The starting design was a 91-residue helical minibinder that lay across the β-strands of its target, a DUF1934 domain-containing protein from Amylolactobacillus.

Target sequence: MQLVQVRVKTTITQGPETESFEFSERGQLEELDGKFILNYRESGTIPVRIETMGNKVELKRGVAPANYSKLHFAVGQRVSTEYVVDGQTMEIATQTKSIKRSQPDVQSEKIVIEYDLYTGVNLVGNYFFELIFTK

Starting design: ERERERDGSRSKFIIAMLKYADYFSKKSGSNPDARLYDAHQAFSIIPVIAKNMSDEDREEILRRLEKYADEEDDEEVKKVFRRYLRRAERR

Predicted complex (target, then binder):
Amino acid sequence: MQLVQVRVKTTITQGPETESFEFSERGQLEELDGKFILNYRESGTIPVRIETMGNKVELKRGVAPANYSKLHFAVGQRVSTEYVVDGQTMEIATQTKSIKRSQPDVQSEKIVIEYDLYTGVNLVGNYFFELIFTK
Amino acid sequence: ERERERDGSRSKFIIAMLKYADYFSKKSGSNPDARLYDAHQAFSIIPVIAKNMSDEDREEILRRLEKYADEEDDEEVKKVFRRYLRRAERR
Repeated sequence: MQLVQVRVKTTITQGPETESFEFSERGQLEELDGKFILNYRESGTIPVRIETMGNKVELKRGVAPANYSKLHFAVGQRVSTEYVVDGQTMEIATQTKSIKRSQPDVQSEKIVIEYDLYTGVNLVGNYFFELIFTK
Repeated sequence: ERERERDGSRSKFIIAMLKYADYFSKKSGSNPDARLYDAHQAFSIIPVIAKNMSDEDREEILRRLEKYADEEDDEEVKKVFRRYLRRAERR
């Protein structure tokens, strides 16, 4: 387990409008056999766990059962899951277009995931999720 | 089963999201960029869900969004609420 600086940026496009928001937090990194597990807290309260396995990524946010989501990213696949807020549920699905990993410098790793988010048959938007962690 | 048959469940989900976003907006001492990020993530779904609701339910959700925007003290978060309010309004 290693302390890292985490930078997260999400760019969301809905129709003609594009918005980007980002933040930095401290996080904890575990690496084993080419996969990583990253844990950090959004706003100091919301736990986030990001885990890789091969060419797939799982992102868990929040605390089950009342406030959580678990997104699965697998290129070329639409994966449905539940988004739960204050015990209220909604089906969401990710359609992953790409997952790209790189090493911007010797102490940093970068993951960029492009996906579309759906609720039922309705497109919510196109998402670029950029994660950088620096050892 | 059609998603429209669950219009009542979608209204409850949006109301829960507004309560959850209000919770974030009141968490002082946290990273302000993360708070803005969280507000954006929470509200990005609302315009899409609102389009698929009845006119009555949609008007209720828009009224609640306007209330949250009016009550928000953080100007950057208020701007986010206003943007999603505009997107949820149909013209």

All structures were predicted, and every statement about binding rests on scoring their interfaces, not on measurement. Below, residues belong to the binder unless labelled as the target's.

Helix 1 rested F13, A16, M17 and Y20 on a patch centered on target V85. Helix 2 ran from target F21 and F23, which met Y37, to target V124, which met I45 and V48. From helix 4, R83 and R87 formed salt bridges with target E19, and R87 also with target E17. Each trial modified the best design so far, termed the template.

Trial 1 introduced R35M in helix 2, where the arginine had only grazed target S43. Predicted affinity increased, and the variant became the template. M35 formed a backbone hydrogen bond to target S43. Since that bond did not involve the side chain, any benefit probably came indirectly, from how this stretch of helix settled.

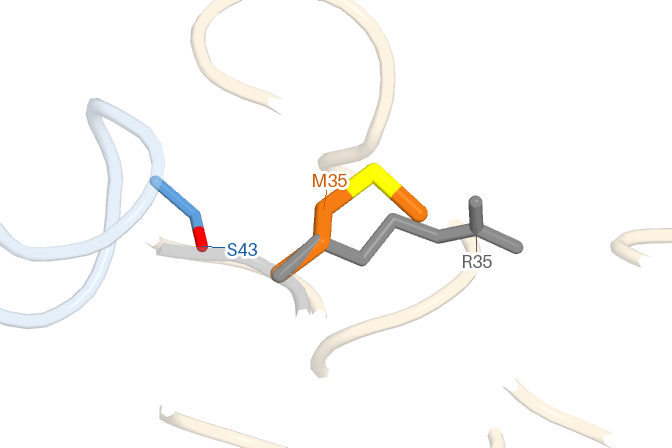
R35M beside target S43, with the old side chain in gray, the new one in orange and target residues in blue. Only one of the repeated predictions is pictured each time, with dashes for its possible hydrogen bonds; the text counts only contacts that most of the models share.

Trial 2 combined Y37F+H40R in helix 2. Y37 had lain against target T10, F21, F23 and E42, among others, and hydrogen-bonded to target T10, while H40 had touched target E19 and F21. The variant was far inferior by the score, and the complex could not be modelled reliably. Loss of the tyrosine hydroxyl or a poor fit of the long, charged arginine might have been responsible.

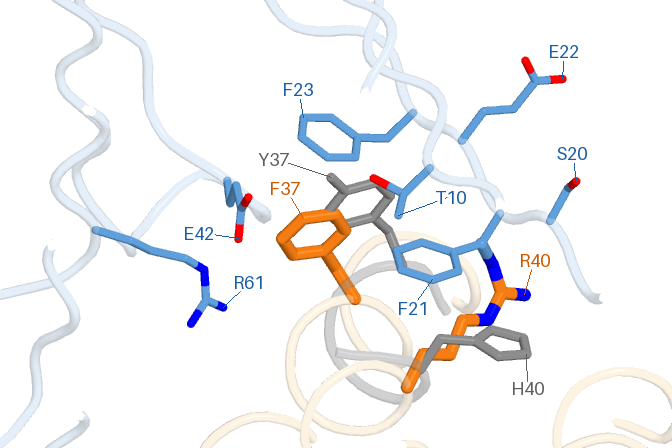
Y37F+H40R with target T10, F21, F23, E42 and neighboring residues.

Trial 3 tested Y84M in helix 4, replacing a ring in light contact with target I12, Q14, E19 and F21. Predicted affinity decreased sharply. M84 made no lasting contact with the target, and loop residue N31 lost its hydrogen bonds to target S24 and E25. The tyrosine may have braced the helices over this surface in a way that a flexible methionine could not.

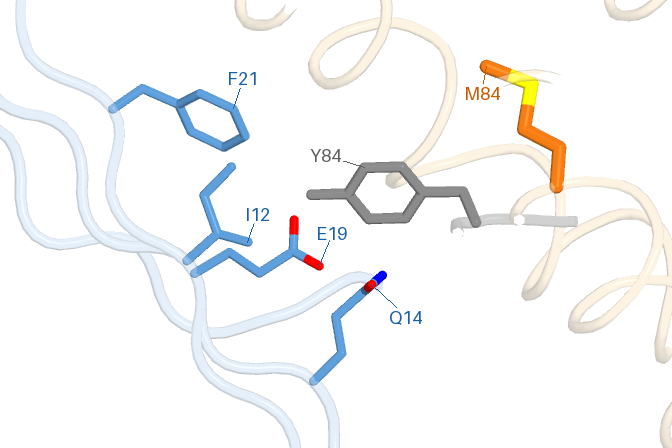
Y84M with target I12, Q14, E19 and F21.

Trial 4 paired S9K+S44V. S9, in helix 1, had no consistent contact with the target, and S44, in helix 2, made a backbone hydrogen bond to target Q14. The pair was superior by the score, and both substitutions were carried forward. V44 kept the bond and added packing against target Q14, while K9 remained off the interface. Elsewhere, M17 reached target Y83 and D33 engaged target F21 and the backbone of target E22, although N31 lost its contacts. The valine's added nonpolar surface was a plausible cause, but neither substitution was tested alone.

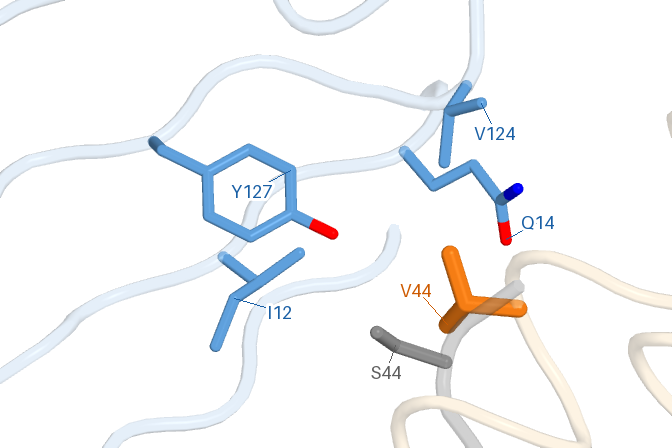
S44V with target I12, Q14, V124 and Y127.

In trial 5, L36D replaced a helix 2 leucine that brushed target F21. A large decrease in predicted affinity followed. D36 did not engage the target, and neighboring D33 lost its hold on target F21 and E22. A short, charged side chain was probably ill suited to the edge of an aromatic patch, particularly one helical turn from another aspartate.

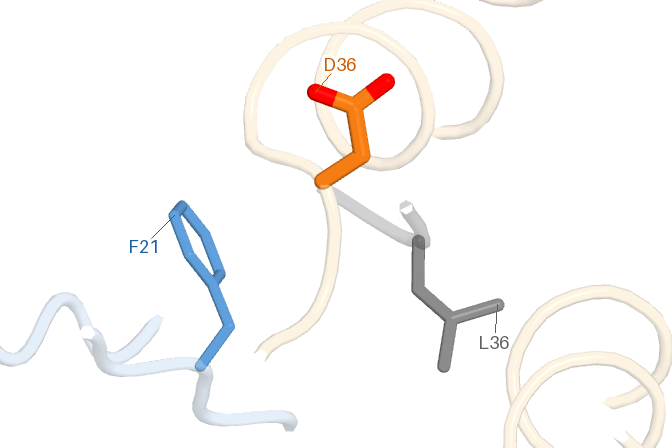
L36D beside target F21.

Trial 6 examined Y23F, at a helix 1 position with no regular target contact. The variant was inferior by the score. F23 also stayed clear of the target, so the contacts did not explain the result.

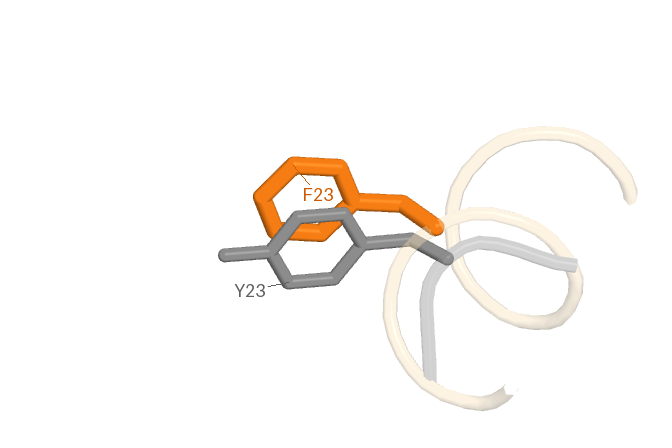
Y23F, with no target residue close enough to be drawn.

Trial 7 applied V44P+R91Q. Both V44 and the C-terminal R91 had leaned on target Q14, the valine also bonding to it through the backbone. Predicted affinity decreased. P44 retained the hydrogen bond but shifted its packing to target I12, and Q91 fell away from the target. Helix 1 also lost contacts with target Y83, D86 and Q88. Proline may have distorted helix 2, though removal of the arginine could also have contributed.

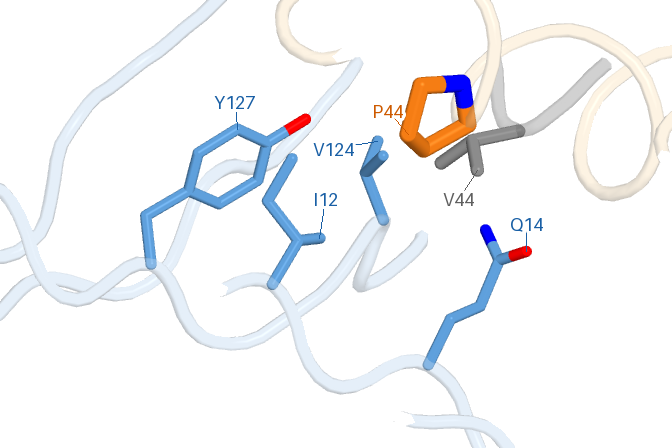
V44P with target I12, Q14, V124 and Y127.

Trial 8 made two substitutions in helix 2, L36R+V48G. L36 had skimmed target F21, and V48 had nestled among target T119, N122 and V124. By the score, this variant was markedly inferior. R36 lay against target F21, but G48 kept only faint contact with target T119 and N122, and salt bridges to target D86 and E17 disappeared. Glycine removes packing surface and tends to destabilize helices, although a charge at position 36 was also suspect after trial 5.

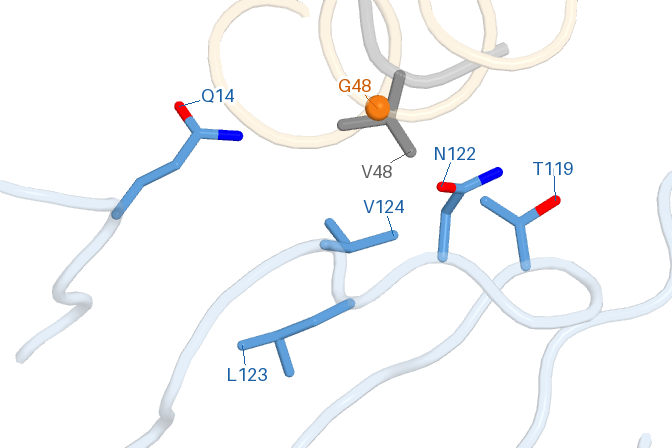
V48G with target T119, N122, V124 and neighboring residues.

Trial 9 tested F13Y+S28A. F13 had been seated in helix 1 against target Y83, V85, Q88, T89 and M90, whereas S28 had only approached target S43. Predicted affinity decreased substantially. Of the phenylalanine's partners, Y13 kept only target M90, and the contacts along helix 1 rearranged; A28 remained marginal. The added hydroxyl probably did not fit the site, though the alanine's share was not isolated.

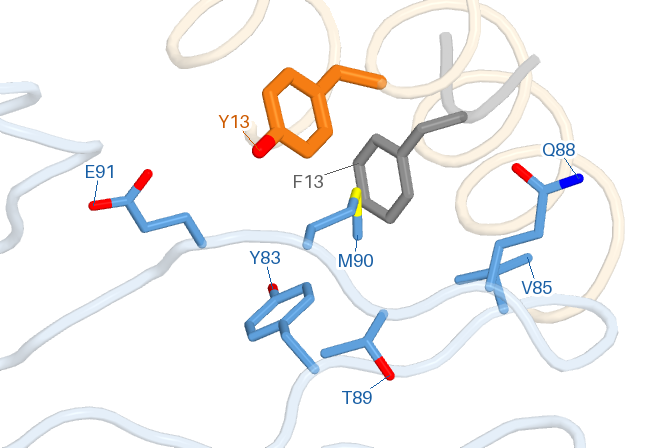
F13Y with target Y83, V85, Q88, T89, M90 and E91.

Trial 10 introduced H40F where the histidine had rested on target I12, E19 and F21. The result was far inferior by the score. F40 touched the same residues and helix 4 gained contacts, but D33 lost target F21 and E22, and V44 lost its packing against target Q14. A larger ring with no hydrogen-bonding groups may have sat poorly beside the glutamate and displaced helix 2.

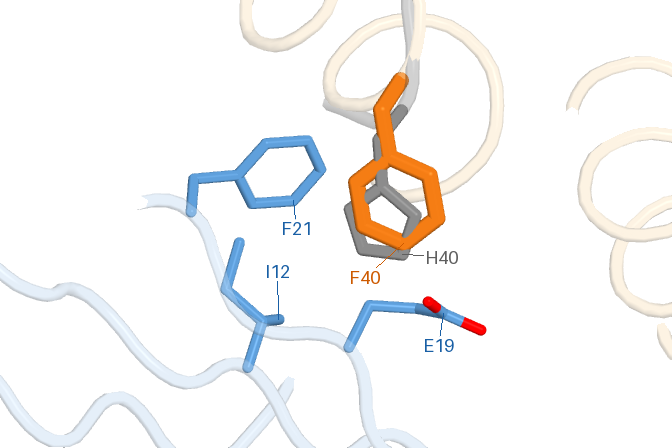
H40F with target I12, E19 and F21.

Trial 11 combined F24V+D38Q. F24, in helix 1, had contacted target I46, and D38, in helix 2, had formed a salt bridge with target R61. Predicted affinity increased, and this variant became the template. V24 preserved the contact with target I46, while Q38 hydrogen-bonded to both target R61 and target Y83. A neutral amide can both donate and accept hydrogen bonds, and it may have relieved repulsion from target E42, which lay near D38 in the starting design. The two contributions were not separated.

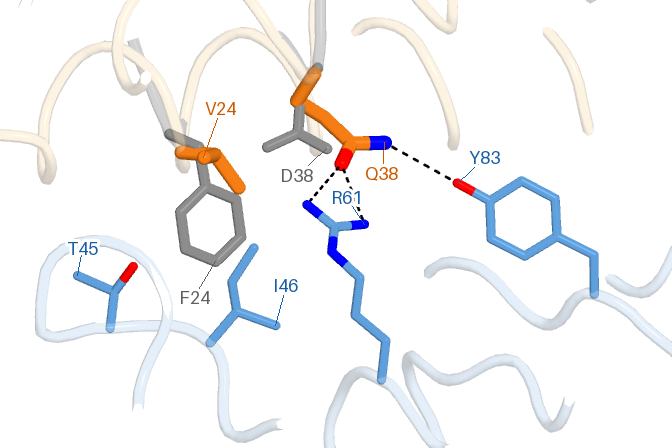
F24V+D38Q with target T45, I46, R61 and Y83.

Trial 12 applied K27N+D33E. K27, in helix 1, had glanced off target T45; D33, in helix 2, had touched target F21 and hydrogen-bonded to the backbone of target E22. The pair proved strongly inferior by the score. N27 made fuller contact with target T45, and E33 kept the aspartate's interactions while adding target F23. These apparent gains offered no explanation for the outcome.

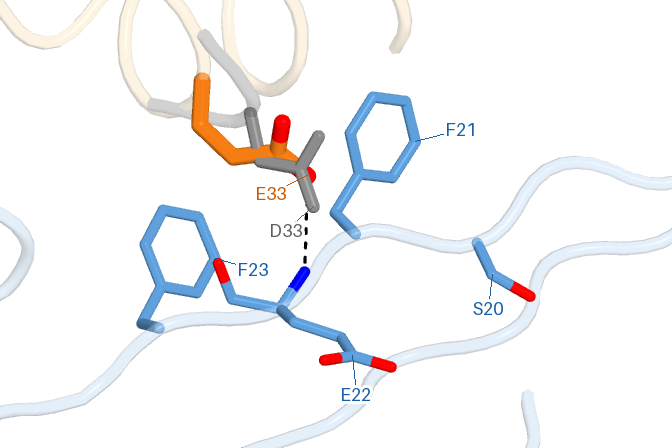
D33E with target S20, F21, E22 and F23.

Trial 13 examined N52D, at a helix 2 position in slight contact with target N122. Predicted affinity was essentially unchanged, and the template was retained. D52 formed a hydrogen bond to target N122, but at this peripheral site the bond was probably worth little more than the bonds to water it replaced.

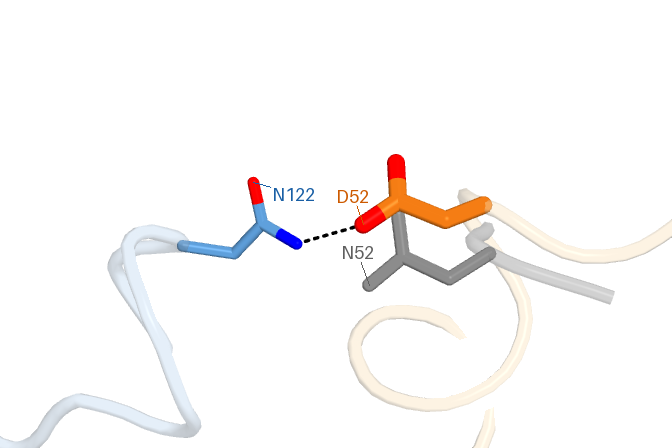
N52D beside target N122.

In trial 14, I45E replaced a helix 2 isoleucine in loose contact with target Y83, L117 and V124. Predicted affinity decreased steeply. E45 hydrogen-bonded to target Y83, but M17 lost its contact with that ring, and D33 parted from target F21. A single hydrogen bond probably could not offset the cost of placing a carboxylate in largely nonpolar surroundings.

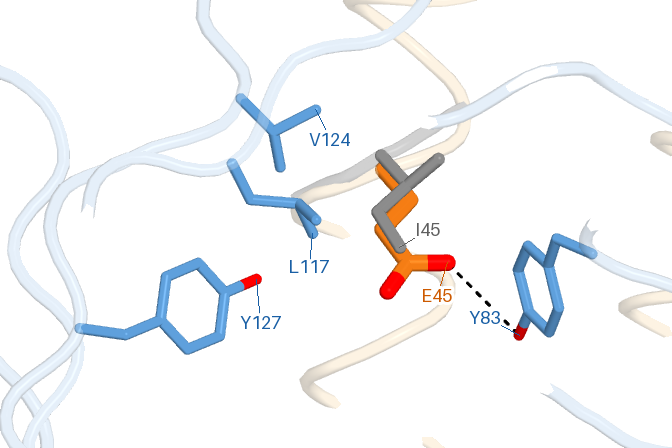
I45E with target Y83, L117, V124 and Y127.

Trial 15 tested R87W in helix 4, where the arginine had lain along target E17 and formed a salt bridge with target E19. The variant was much inferior by the score, and its placement on the target was uncertain. Tryptophan removed a positive charge facing two glutamates and added a bulky ring, either of which could have unsettled the complex.

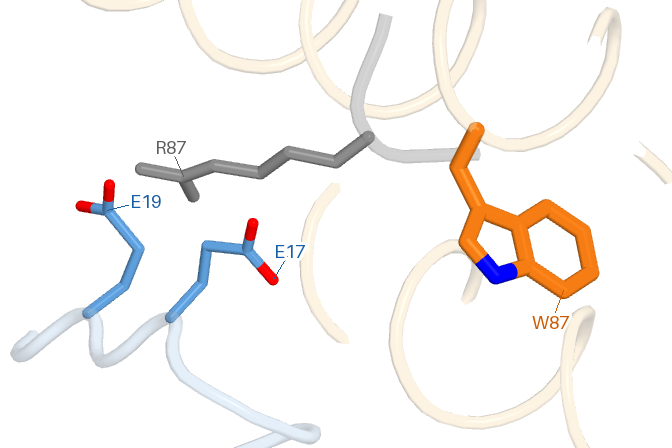
R87W with target E17 and E19, the variant laid onto the template's pose.

Trial 16 paired K19M+R83Y. K19, in helix 1, had formed a salt bridge with target D86, and R83, in helix 4, with target E19. There was a large decrease in predicted affinity. M19 no longer engaged the target, whereas the binder's new Y83 hydrogen-bonded to target E17 and E19; D33 again lost its contacts. Neutral hydrogen bonds apparently did not compensate for the lost charge pairs, although which loss mattered more was unresolved.

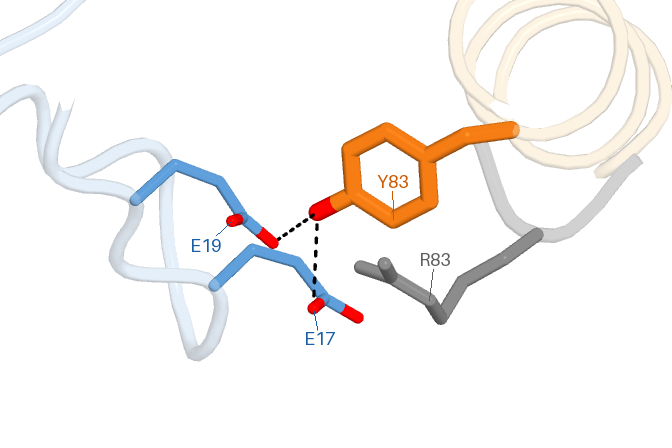
R83Y with target E17 and E19.

Trial 17 introduced N31L+Q41E. Loop residue N31 had hovered near target E22, F23 and S43, and Q41, in helix 2, had rested against and hydrogen-bonded to target Y127. The variant was far inferior by the score and yielded no dependable binding arrangement. Glutamate might have been costly to bury and lacked the amide's hydrogen-bond donor, while leucine might have disturbed the loop.

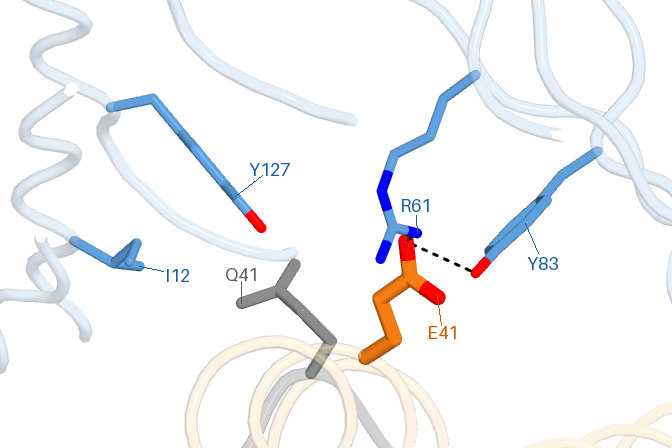
Q41E with target I12, R61, Y83 and Y127.

Trial 18 tested D33E alone, replacing the aspartate that met target F21 and the backbone of target E22. Predicted affinity decreased greatly, so this substitution was sufficient to account for the outcome of trial 12. E33 kept both interactions, but farther along helix 2, Y37 lost target R61, Q38 its bond to target Y83, and Q41 its packing against target Y127. The extra methylene may have shifted the helix in order to preserve the backbone bond.

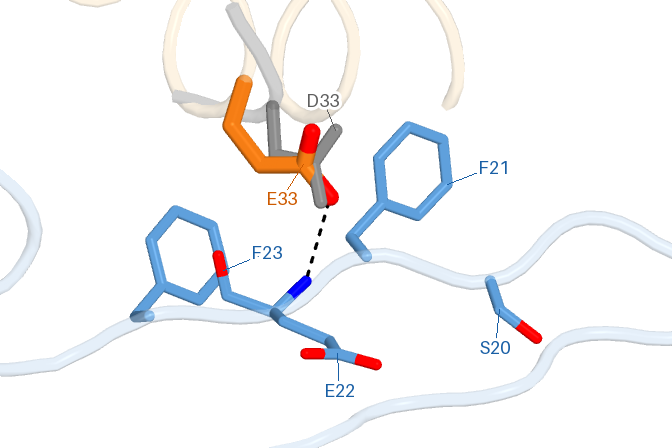
D33E with target S20, F21, E22 and F23.

Trial 19 combined Y20T+V48A. Y20, in helix 1, had covered target N67 and V85, and V48, in helix 2, had met target T119, N122 and V124. The pair was decidedly inferior by the score, and no trustworthy model of the complex emerged. Shrinking both side chains probably removed support at two separate sites. Trial 8 had also shortened V48, but likewise alongside another substitution.

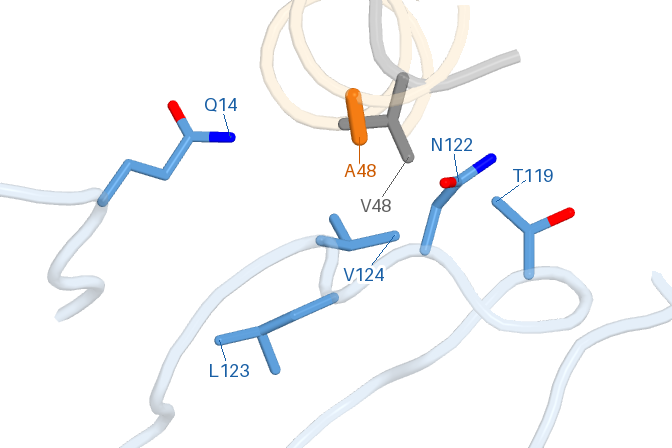
V48A with target T119, N122, V124 and neighboring residues.

The best design overall was that of trial 11, carrying S9K+F24V+R35M+D38Q+S44V. It was far superior to the starting design by the score, and its interface was predicted with confidence.

Final design: ERERERDGKRSKFIIAMLKYADYVSKKSGSNPDAMLYQAHQAFVIIPVIAKNMSDEDREEILRRLEKYADEEDDEEVKKVFRRYLRRAERR

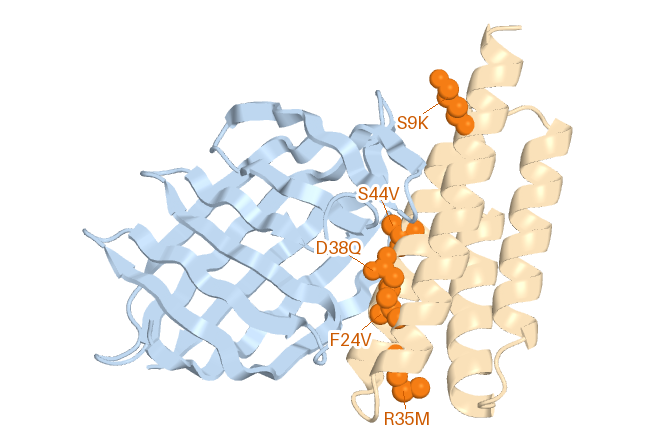
The whole final complex, with the target in pale blue, the binder in pale orange and side chains that differ from the start as orange spheres.

The predictions favored close-fitting nonpolar or aromatic side chains along the target's strands: F13 and Y20 around target V85, Y37 over target F21 and F23, and V44 and V48 at target Q14 and V124. Much of this evidence came from paired substitutions. Single substitutions supported L36, I45 and Y84, despite their light contacts, and methionine over arginine at position 35.

Among polar positions, they favored the short D33 at the backbone of target E22, H40 beside target E19, and neutral amides at Q38 and Q41 facing target R61, Y83 and Y127. Positive charge was preferred opposite the acidic residues, most clearly R87 at target E17 and E19, and probably also R83 there and K19 at target D86.

The predictions disfavored carboxylates at positions 36 and 45, a longer side chain at 33, phenylalanine at 23 or 40, and variants that placed proline or glycine in helix 2 or shortened V48. A new hydrogen bond or contact was not enough to raise predicted affinity, particularly when contacts elsewhere along the helices were lost.